Tuning a nanobody against a DUF4942 protein

The target was a DUF4942 domain-containing protein from Enterobacteriaceae, possibly just one domain of it.

Target sequence: EDGIRTMLNLLNDRHKYLSERVYGLFKALSPAHKTNKTNGFSERLIIADCISDFWRDSVSVNYRKEDYIDDLRVMLHFFAHKEFITINRTAEMLSAAYRANDCQTGDWMNVDGNLMRVKMFKNGNVHFEIHPDVAWKLNEVLA

Starting nanobody: EVQLVESGGGLVQAGGSLRLSCVASGINVENSILAWYRQPPGNERDWVATIILDMTSAADSVKGRFTVSRDNAKNTLYLQMNSLEPEDTATYYCWDYFNNIWGQGTLVTVSS

In silico complex, binder last:
């Protein structure tokens, strides 16, 4: 079932509705953080297995999750009344942050013109910090 | 099949007003991220305004003069343009983020 849905997403990439994309982002939150499923979104979003590989000066992002993170980043730009950014994939954004931190993990990095902070971990987890007002808006969609 | 159709463009004197419409099919405008862009003659396409849920934003160059809105019953996105200036002359497009679909555009010409 999950494999079939993933294949359909890859072949068709036609998930067309805001509510479905926000719900998909919520499902991408780490199951190991059980509090996530009872409280919706918070200003700290933890995505397990987000980085699939670390390379010398770049990172790869889990293909099952990257599009949802890209959608979050687009919504953050909109909430900040900024021009829409549609060209930079999350893997490229995280790779730039990784290089900016001397290819080290474990530090908070400002990304997307300070709209978000990210903290990458060696185990592939990524913590995202967003404005509380944005978390509130996402929870309104989820409800 | 998702389709967006703009209308309402035309010739207007500086200081005047126009309301553009973008009728959508194949999507529900209430459950979408929709935007207006414009392309001035000989230039690149510029962002104008975006609506998501009941929140709107607009480029600094049009803030206070242009208002984006929608009518869910008519499945239509609107752009109310007031205090028009010659620099607002452009083809105006509506755009659906999730499907990456553009309308065909509607021409607005603002004369001095």
């Amino acid at each position: 079932e999950d494999g079939i849905r993933t294949m359909l997403n890859l072949l068709n990439d036609r998930h067309k509705y805001l509510s479905e994309r926000v719900y998909g982002l919520f499902k991408a939150l780490s199951p190991a953080h059980k509090t996530n499923k009872t409280n919706g979104f918070s200003e700290r979003l933890i995505i397990a297995d987000c980085i699939s590989d670390f390379w010398r000066d770049s990172v790869s992002v889990n293909y099952r999750k990257e599009d949802y993170i890209d959608d979050l980043r687009v919504m953050l730009h909109f909430f900040a009344h900024k021009e829409f950014i549609t060209i930079n994939r999350t893997a490229e954004m995280l790779s730039a942050a990784y290089r900016a931190n001397d290819c080290q993990t474990g530090d908070w990095m400002n990304v997307d013109g300070n709209l978000m902070r990210v903290k990458m971990f060696k185990n592939g987890n990524v913590h995202f910090e967003i404005h509380p007002d944005v978390a509130w808006k996402l929870n309104e969609v989820l409800a | 099949e998702v389709q967006l159709v703009e209308s309402g463009g035309g010739l207007v004197q500086a200081g005047g007003s126009l309301r553009l419409s973008c009728v959508a099919s194949g999507i529900n405008v209430e459950n979408s991220i929709l935007a207006w862009y414009r392309q001035p003659p000989g230039n690149e396409r510029d962002w104008v305004a975006t609506i998501i849920l009941d929140m709107t934003s607009a480029a600094d160059s049009v803030k206070g003069r242009f208002t984006v809105s929608r009518d869910n019953a008519k499945n239509t996105l609107y752009l109310q343009m007031n205090s028009l200036e010659p620099e607002d002359t452009a083809t105006y497009y509506c755009w659906d983020y999730f499907n990456n679909i553009w309308g065909q555009g509607t021409l607005v010409t603002v004369s001095s």

All structures and binding effects described here are computed predictions, not measurements, and may be mistaken.

The first round tried N28→D in the nanobody's CDR1 loop (positions are counted straight along each chain, with no antibody numbering scheme). N28 only grazed the target's Y17. The variant ranked about the same, so the starting design remained the baseline. D28 grazed Y17 too, while the nanobody's N31 lost some of its contact with the target's L18 and S19. Position 28 probably lay too far toward the edge for the added charge to matter much.

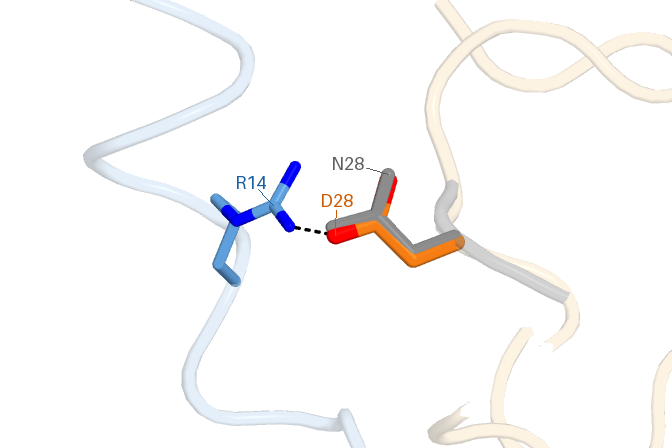
N28→D near the target's R14, with the old binder laid onto the new pose; in the close-ups the old side chain is gray, the new one orange and target residues blue. Dashes in these pictures mark polar contacts in a single prediction; only those that persist from model to model count as bonds in the text.

Next came F98→Y in CDR3, where the phenylalanine nestled against the target's K16, Y17, L18 and R21. This design ranked worse. The model could not place it on the target with confidence, leaving no new contacts to read. Tyrosine adds only a hydroxyl, which may have lacked room or a hydrogen-bonding partner there.

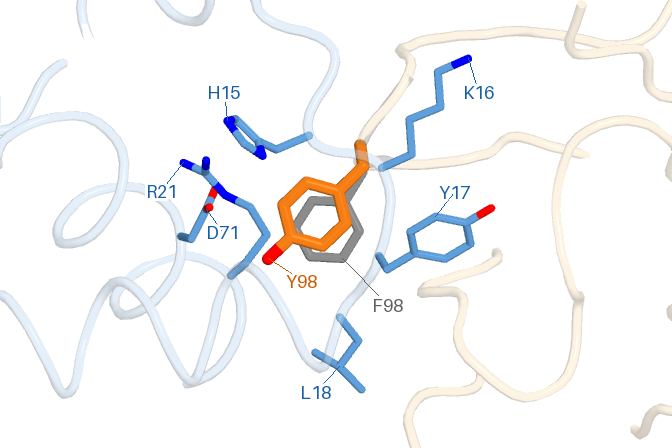
F98→Y laid onto the earlier pose, with target residues H15 to L18, R21 and D71.

Round three changed its neighbor, Y97→H. The tyrosine hydrogen-bonded to the target's D71 and rested against V74 and F84. By the model, the variant was less likely to bind, and its position on the target was uncertain. Histidine can form hydrogen bonds too, but it is shorter and more polar, and probably could not both reach the aspartate and cover the hydrophobic pair.

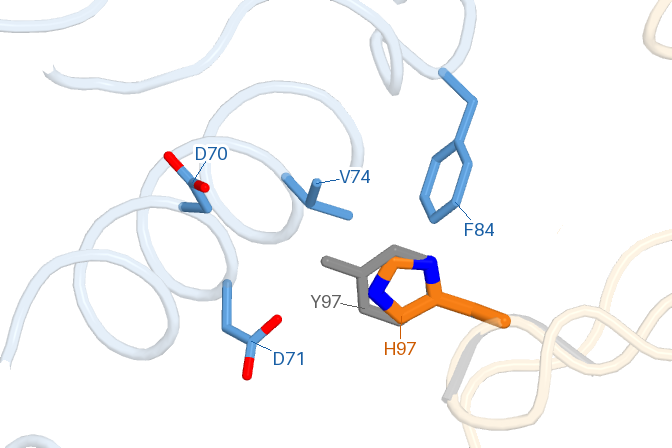
Y97→H laid onto the earlier pose, with the target's D70, D71, V74 and F84.

Round four combined T50→A + Y97→G. T50, in CDR2, lay against the target's F78, and Y97 bridged D71, V74 and F84. The pair ranked worse and gave no dependable structure for the complex. Stripping away the tyrosine's ring and hydroxyl was a plausible cause, but alanine also offered F78 less surface, and the two effects could not be separated.

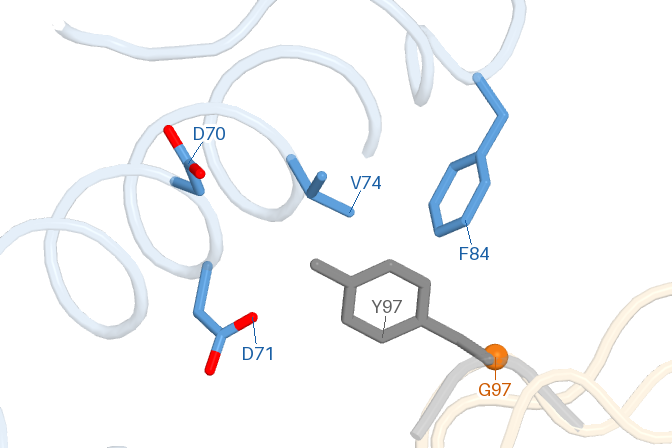
Y97→G laid onto the earlier pose, with the target's D70, D71, V74 and F84.

F98→K then put a flexible, charged chain in place of the ring that touched the target's K16, Y17, L18 and R21. The model judged it less likely to bind and found no clear way to dock it. A positive charge beside K16 and R21 was probably unwelcome. Together with the tyrosine result, this suggested that the site preferred a wholly nonpolar side chain.

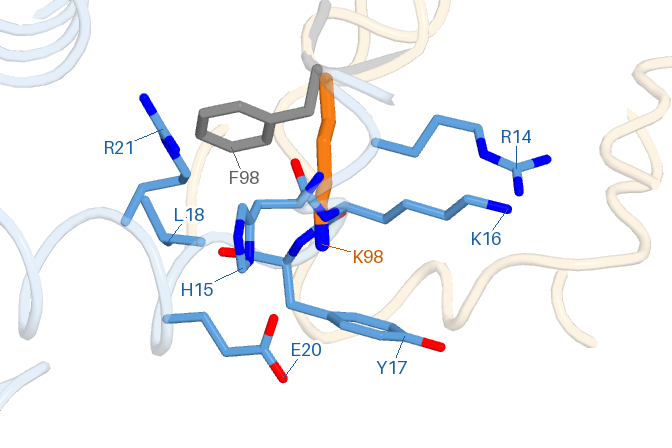
F98→K laid onto the earlier pose, with target residues R14 to L18, E20 and R21.

In round six, Y97→P replaced the nanobody's link to the target's D71, V74 and F84. It ranked below the baseline, with no reliable placement. Proline has neither a hydroxyl for D71 nor the reach of an aromatic ring, and its constrained backbone may also have bent CDR3 out of shape.

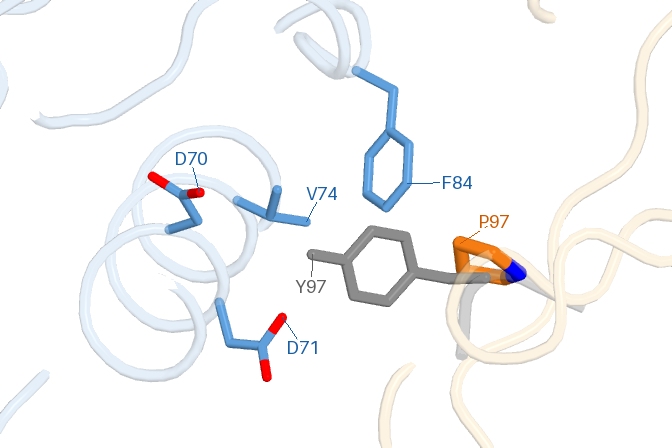
Y97→P laid onto the earlier pose, with the target's D70, D71, V74 and F84.

Round seven tried T56→L in CDR2, at a threonine that only brushed the target's H81. The result ranked worse, and the modelled complex was too uncertain to interpret. So faint a contact did not explain the drop. Perhaps the small, polar threonine helped shape the loop in a way leucine could not.

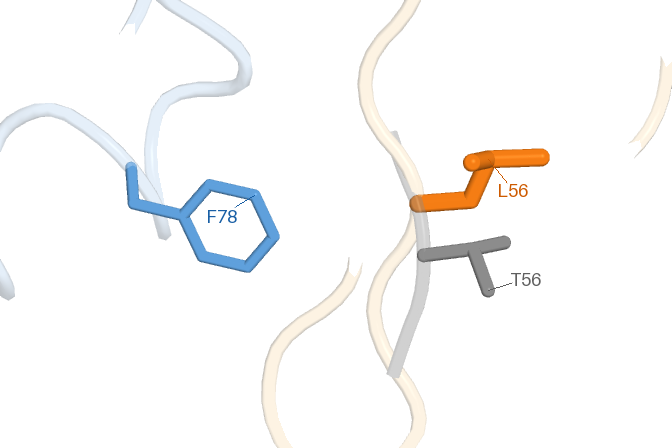
T56→L with the target's F78.

Round eight lengthened a CDR1 side chain by one carbon with N31→Q. N31 sat against the target's Y17, L18 and S19, and hydrogen-bonded to the backbone of L18 and to both the backbone and side chain of S19. By the model, this variant was far more likely to bind, and it became the baseline.

Q31 kept the hydrogen bonds and the contact with Y17 but no longer pressed against L18 and S19. Elsewhere, the nanobody's framework residues Y37 and W102 met the target's I85 and its W47 met K82, while its M55 lost touch with K137. The longer amide may have preserved the polar contacts while letting the whole nanobody settle at a more favorable angle.

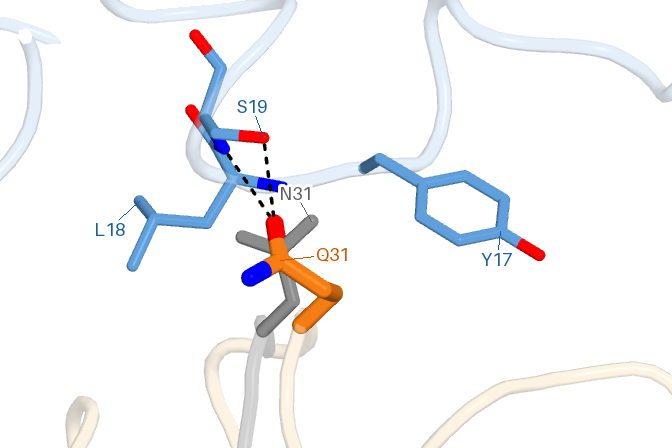
N31→Q with the target's Y17, L18 and S19.

On that baseline, round nine tested Y97→M, exchanging the tyrosine that contacted the target's D71, V74 and F84 for a flexible hydrophobic chain. It ranked far worse, and the model could not settle on a complex. Methionine might cover a greasy patch, but it has no hydroxyl to offer D71. Every replacement tried here was consistent with a need for tyrosine's combination of a flat ring and a far-reaching hydrogen-bond donor.

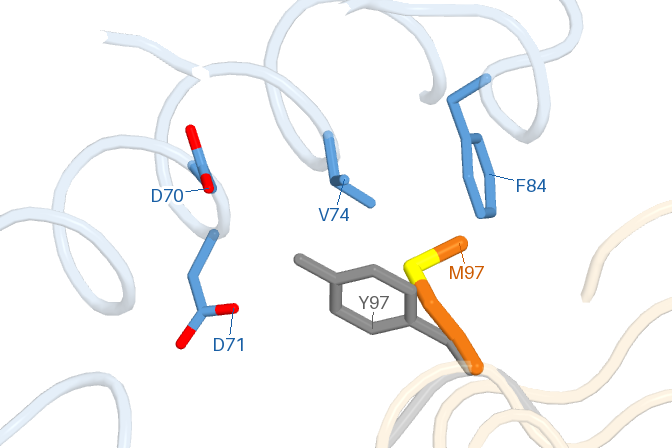
Y97→M laid onto the earlier pose, with the target's D70, D71, V74 and F84.

Round ten made the swap I52→L in CDR2, where the baseline's isoleucine leaned on the target's L18 and F78. The leucine version ranked better and was carried forward. L52 touched the same residues, and the nanobody's M55 regained its contact with the target's K137. Leucine branches farther from the backbone than isoleucine does, which may have given a more comfortable fit, though the contacts at position 52 did not themselves show why.

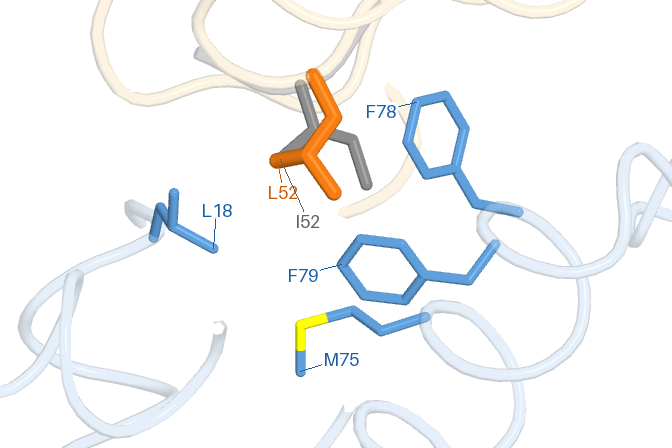
I52→L with the target's L18, M75, F78 and F79.

I33→M followed, at a CDR1 isoleucine that touched the target's F84. The model rated it far less likely to bind, and it was dropped. Yet M33 reached V74 and F78 as well as F84, and the backbone of the nanobody's F98 gained a hydrogen bond to the target's R21. These additions did not account for the result. The longer, more flexible chain may have crowded the interface or supported the loop less well; either way, touching more of the target did not guarantee a better rank.

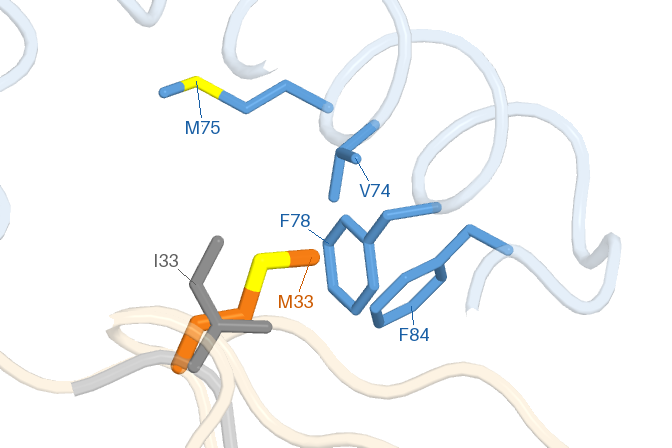
I33→M with the target's V74, M75, F78 and F84.

Round twelve revisited position 31 with Q31→D. The glutamine lay against the target's Y17 and hydrogen-bonded to L18 and S19. Aspartate ranked worse, so glutamine stayed. D31 sat close against Y17, L18 and S19, much as the original asparagine had. It kept the bonds to S19 and the backbone-to-backbone bond with L18, but lost the side-chain bond to L18's backbone. Both shorter residues ranked below glutamine, so length probably mattered, and aspartate also lacks an amide group to donate to a backbone carbonyl.

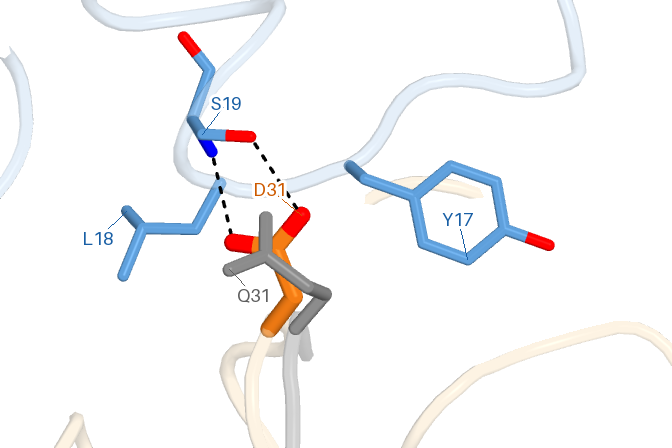
Q31→D with the target's Y17, L18 and S19.

Round thirteen paired G26→S + S57→G. G26, in CDR1, barely reached the target's H15, while S57, in CDR2, lay against F78 and H81. Together they made the design more likely to bind, by the model, and both entered the baseline.

S26 formed a hydrogen bond to H15 through its backbone, and the neighboring I27 now rested on H15 too. G57 only skimmed the target's F78 and K82. The nanobody's L52 picked up M75, its W47 traded K82 for F84, and its Y37 lost both a hydrogen bond to E83 and its contact with I85. Serine may have steadied CDR1, or glycine may have given CDR2 room to settle, but neither was tested alone.

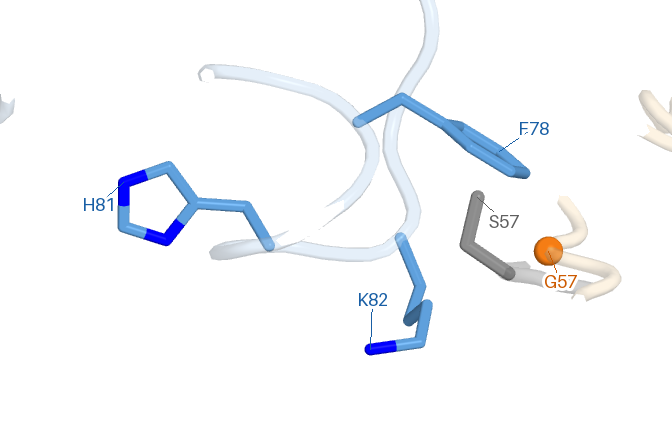
S57→G with the target's F78, H81 and K82.

Then came L52→G. By now the leucine sat among the target's L18, M75, F78 and F79. Its removal ranked far worse and left the model unsure where the nanobody belonged. Glycine probably left a hollow in this hydrophobic cluster, which isoleucine and leucine could both fill, and it may have loosened the loop as well.

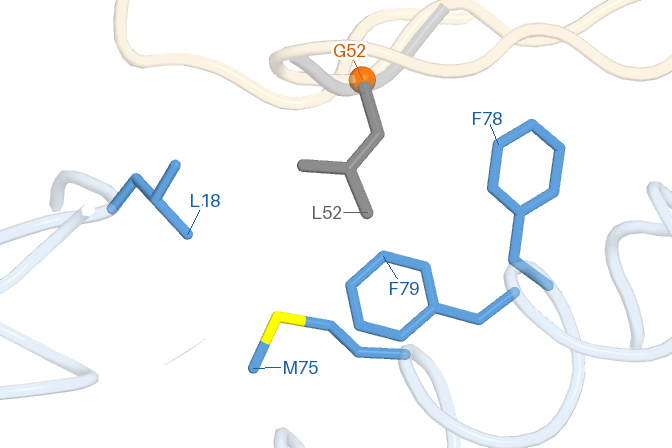
L52→G laid onto the earlier pose, with the target's L18, M75, F78 and F79.

Round fifteen tried I33→L + W95→L, changing a CDR1 residue and a CDR3 residue that both touched the target's F84. The double mutant was far less likely to bind, by the model, and had no trustworthy docked structure. Losing tryptophan's broad ring could have uncovered F84, but the earlier methionine result showed that position 33 was sensitive too, so neither mutation could be singled out.

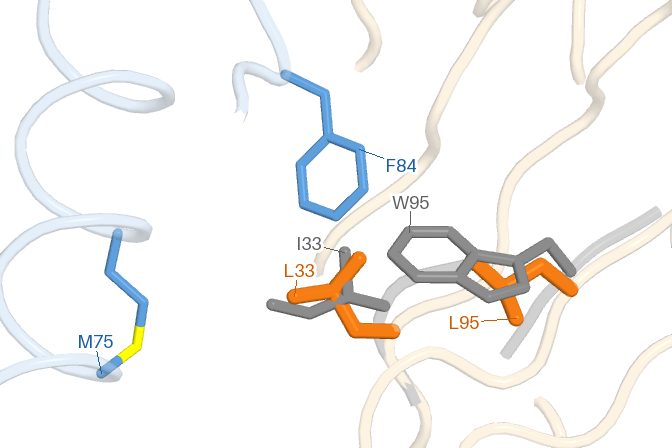
I33→L + W95→L with the target's M75 and F84.

Round sixteen tested D54→V, at a CDR2 aspartate with no consistent target contact. It ranked far worse, and the predicted complex became unreliable. No lost contact explained this. Aspartate often stabilizes tight turns, so valine may have distorted the loop carrying the nanobody's L52, L53 and M55, or removed a longer-range attraction to the target's K137.

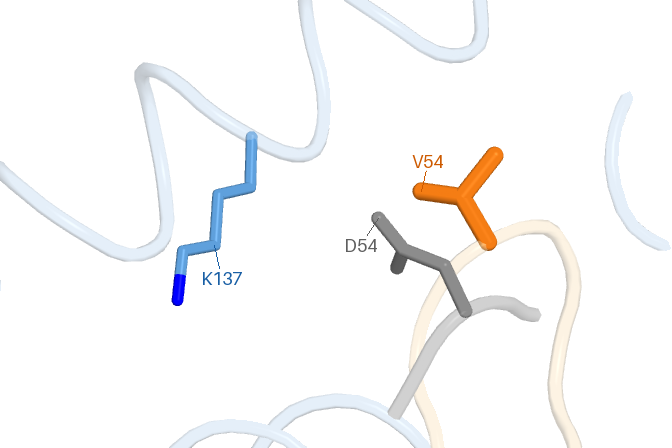
D54→V with the target's K137.

The best design overall was the one from round thirteen, carrying G26→S + N31→Q + I52→L + S57→G. It ranked far better than the starting nanobody, and the model was confident in its interface.

Final nanobody: EVQLVESGGGLVQAGGSLRLSCVASSINVEQSILAWYRQPPGNERDWVATILLDMTGAADSVKGRFTVSRDNAKNTLYLQMNSLEPEDTATYYCWDYFNNIWGQGTLVTVSS

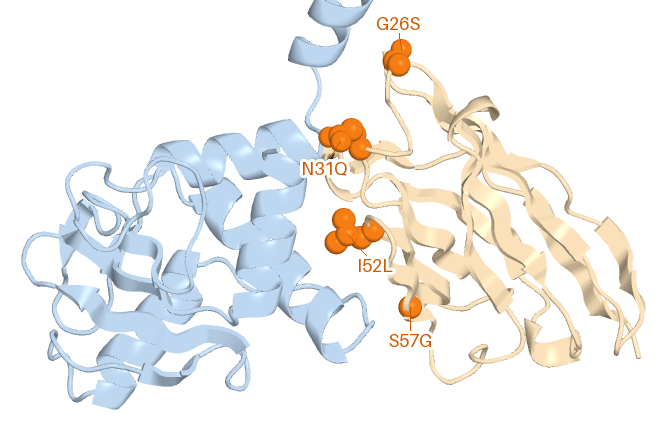
The whole final complex, with the target pale blue, the nanobody pale orange and the side chains that differ from the start as orange spheres.

For this target, the predictions favor a binder that covers the hydrophobic surface formed by L18, V74, M75, F78, F79 and F84 with well-fitted side chains. In the nanobody, that meant leucine at 52 in the L18, M75, F78 and F79 cluster, and I33 and W95 against F84. The nanobody's W47 and T50 also met F84, and its L53 and M55 extended the coverage toward V141 and K137, though none of these was tested alone.

Along the target's H15 to S19 stretch, the predictions favor hydrogen bonding, above all from a long, neutral glutamine at binder position 31. The S26 and G57 pair is best kept together. In CDR3 they favor tyrosine at 97, bonding to the target's D71 while covering V74 and F84, and a plain phenylalanine at 98 against K16, Y17, L18 and R21.

The changes they disfavor are replacing Y97, adding a hydroxyl or positive charge at 98, shortening the side chain at 31, removing it at 52, and putting methionine at 33. They also caution against hydrophobic replacements for the binder's D54 and T56, which mattered to the ranking despite having little or no contact with the target.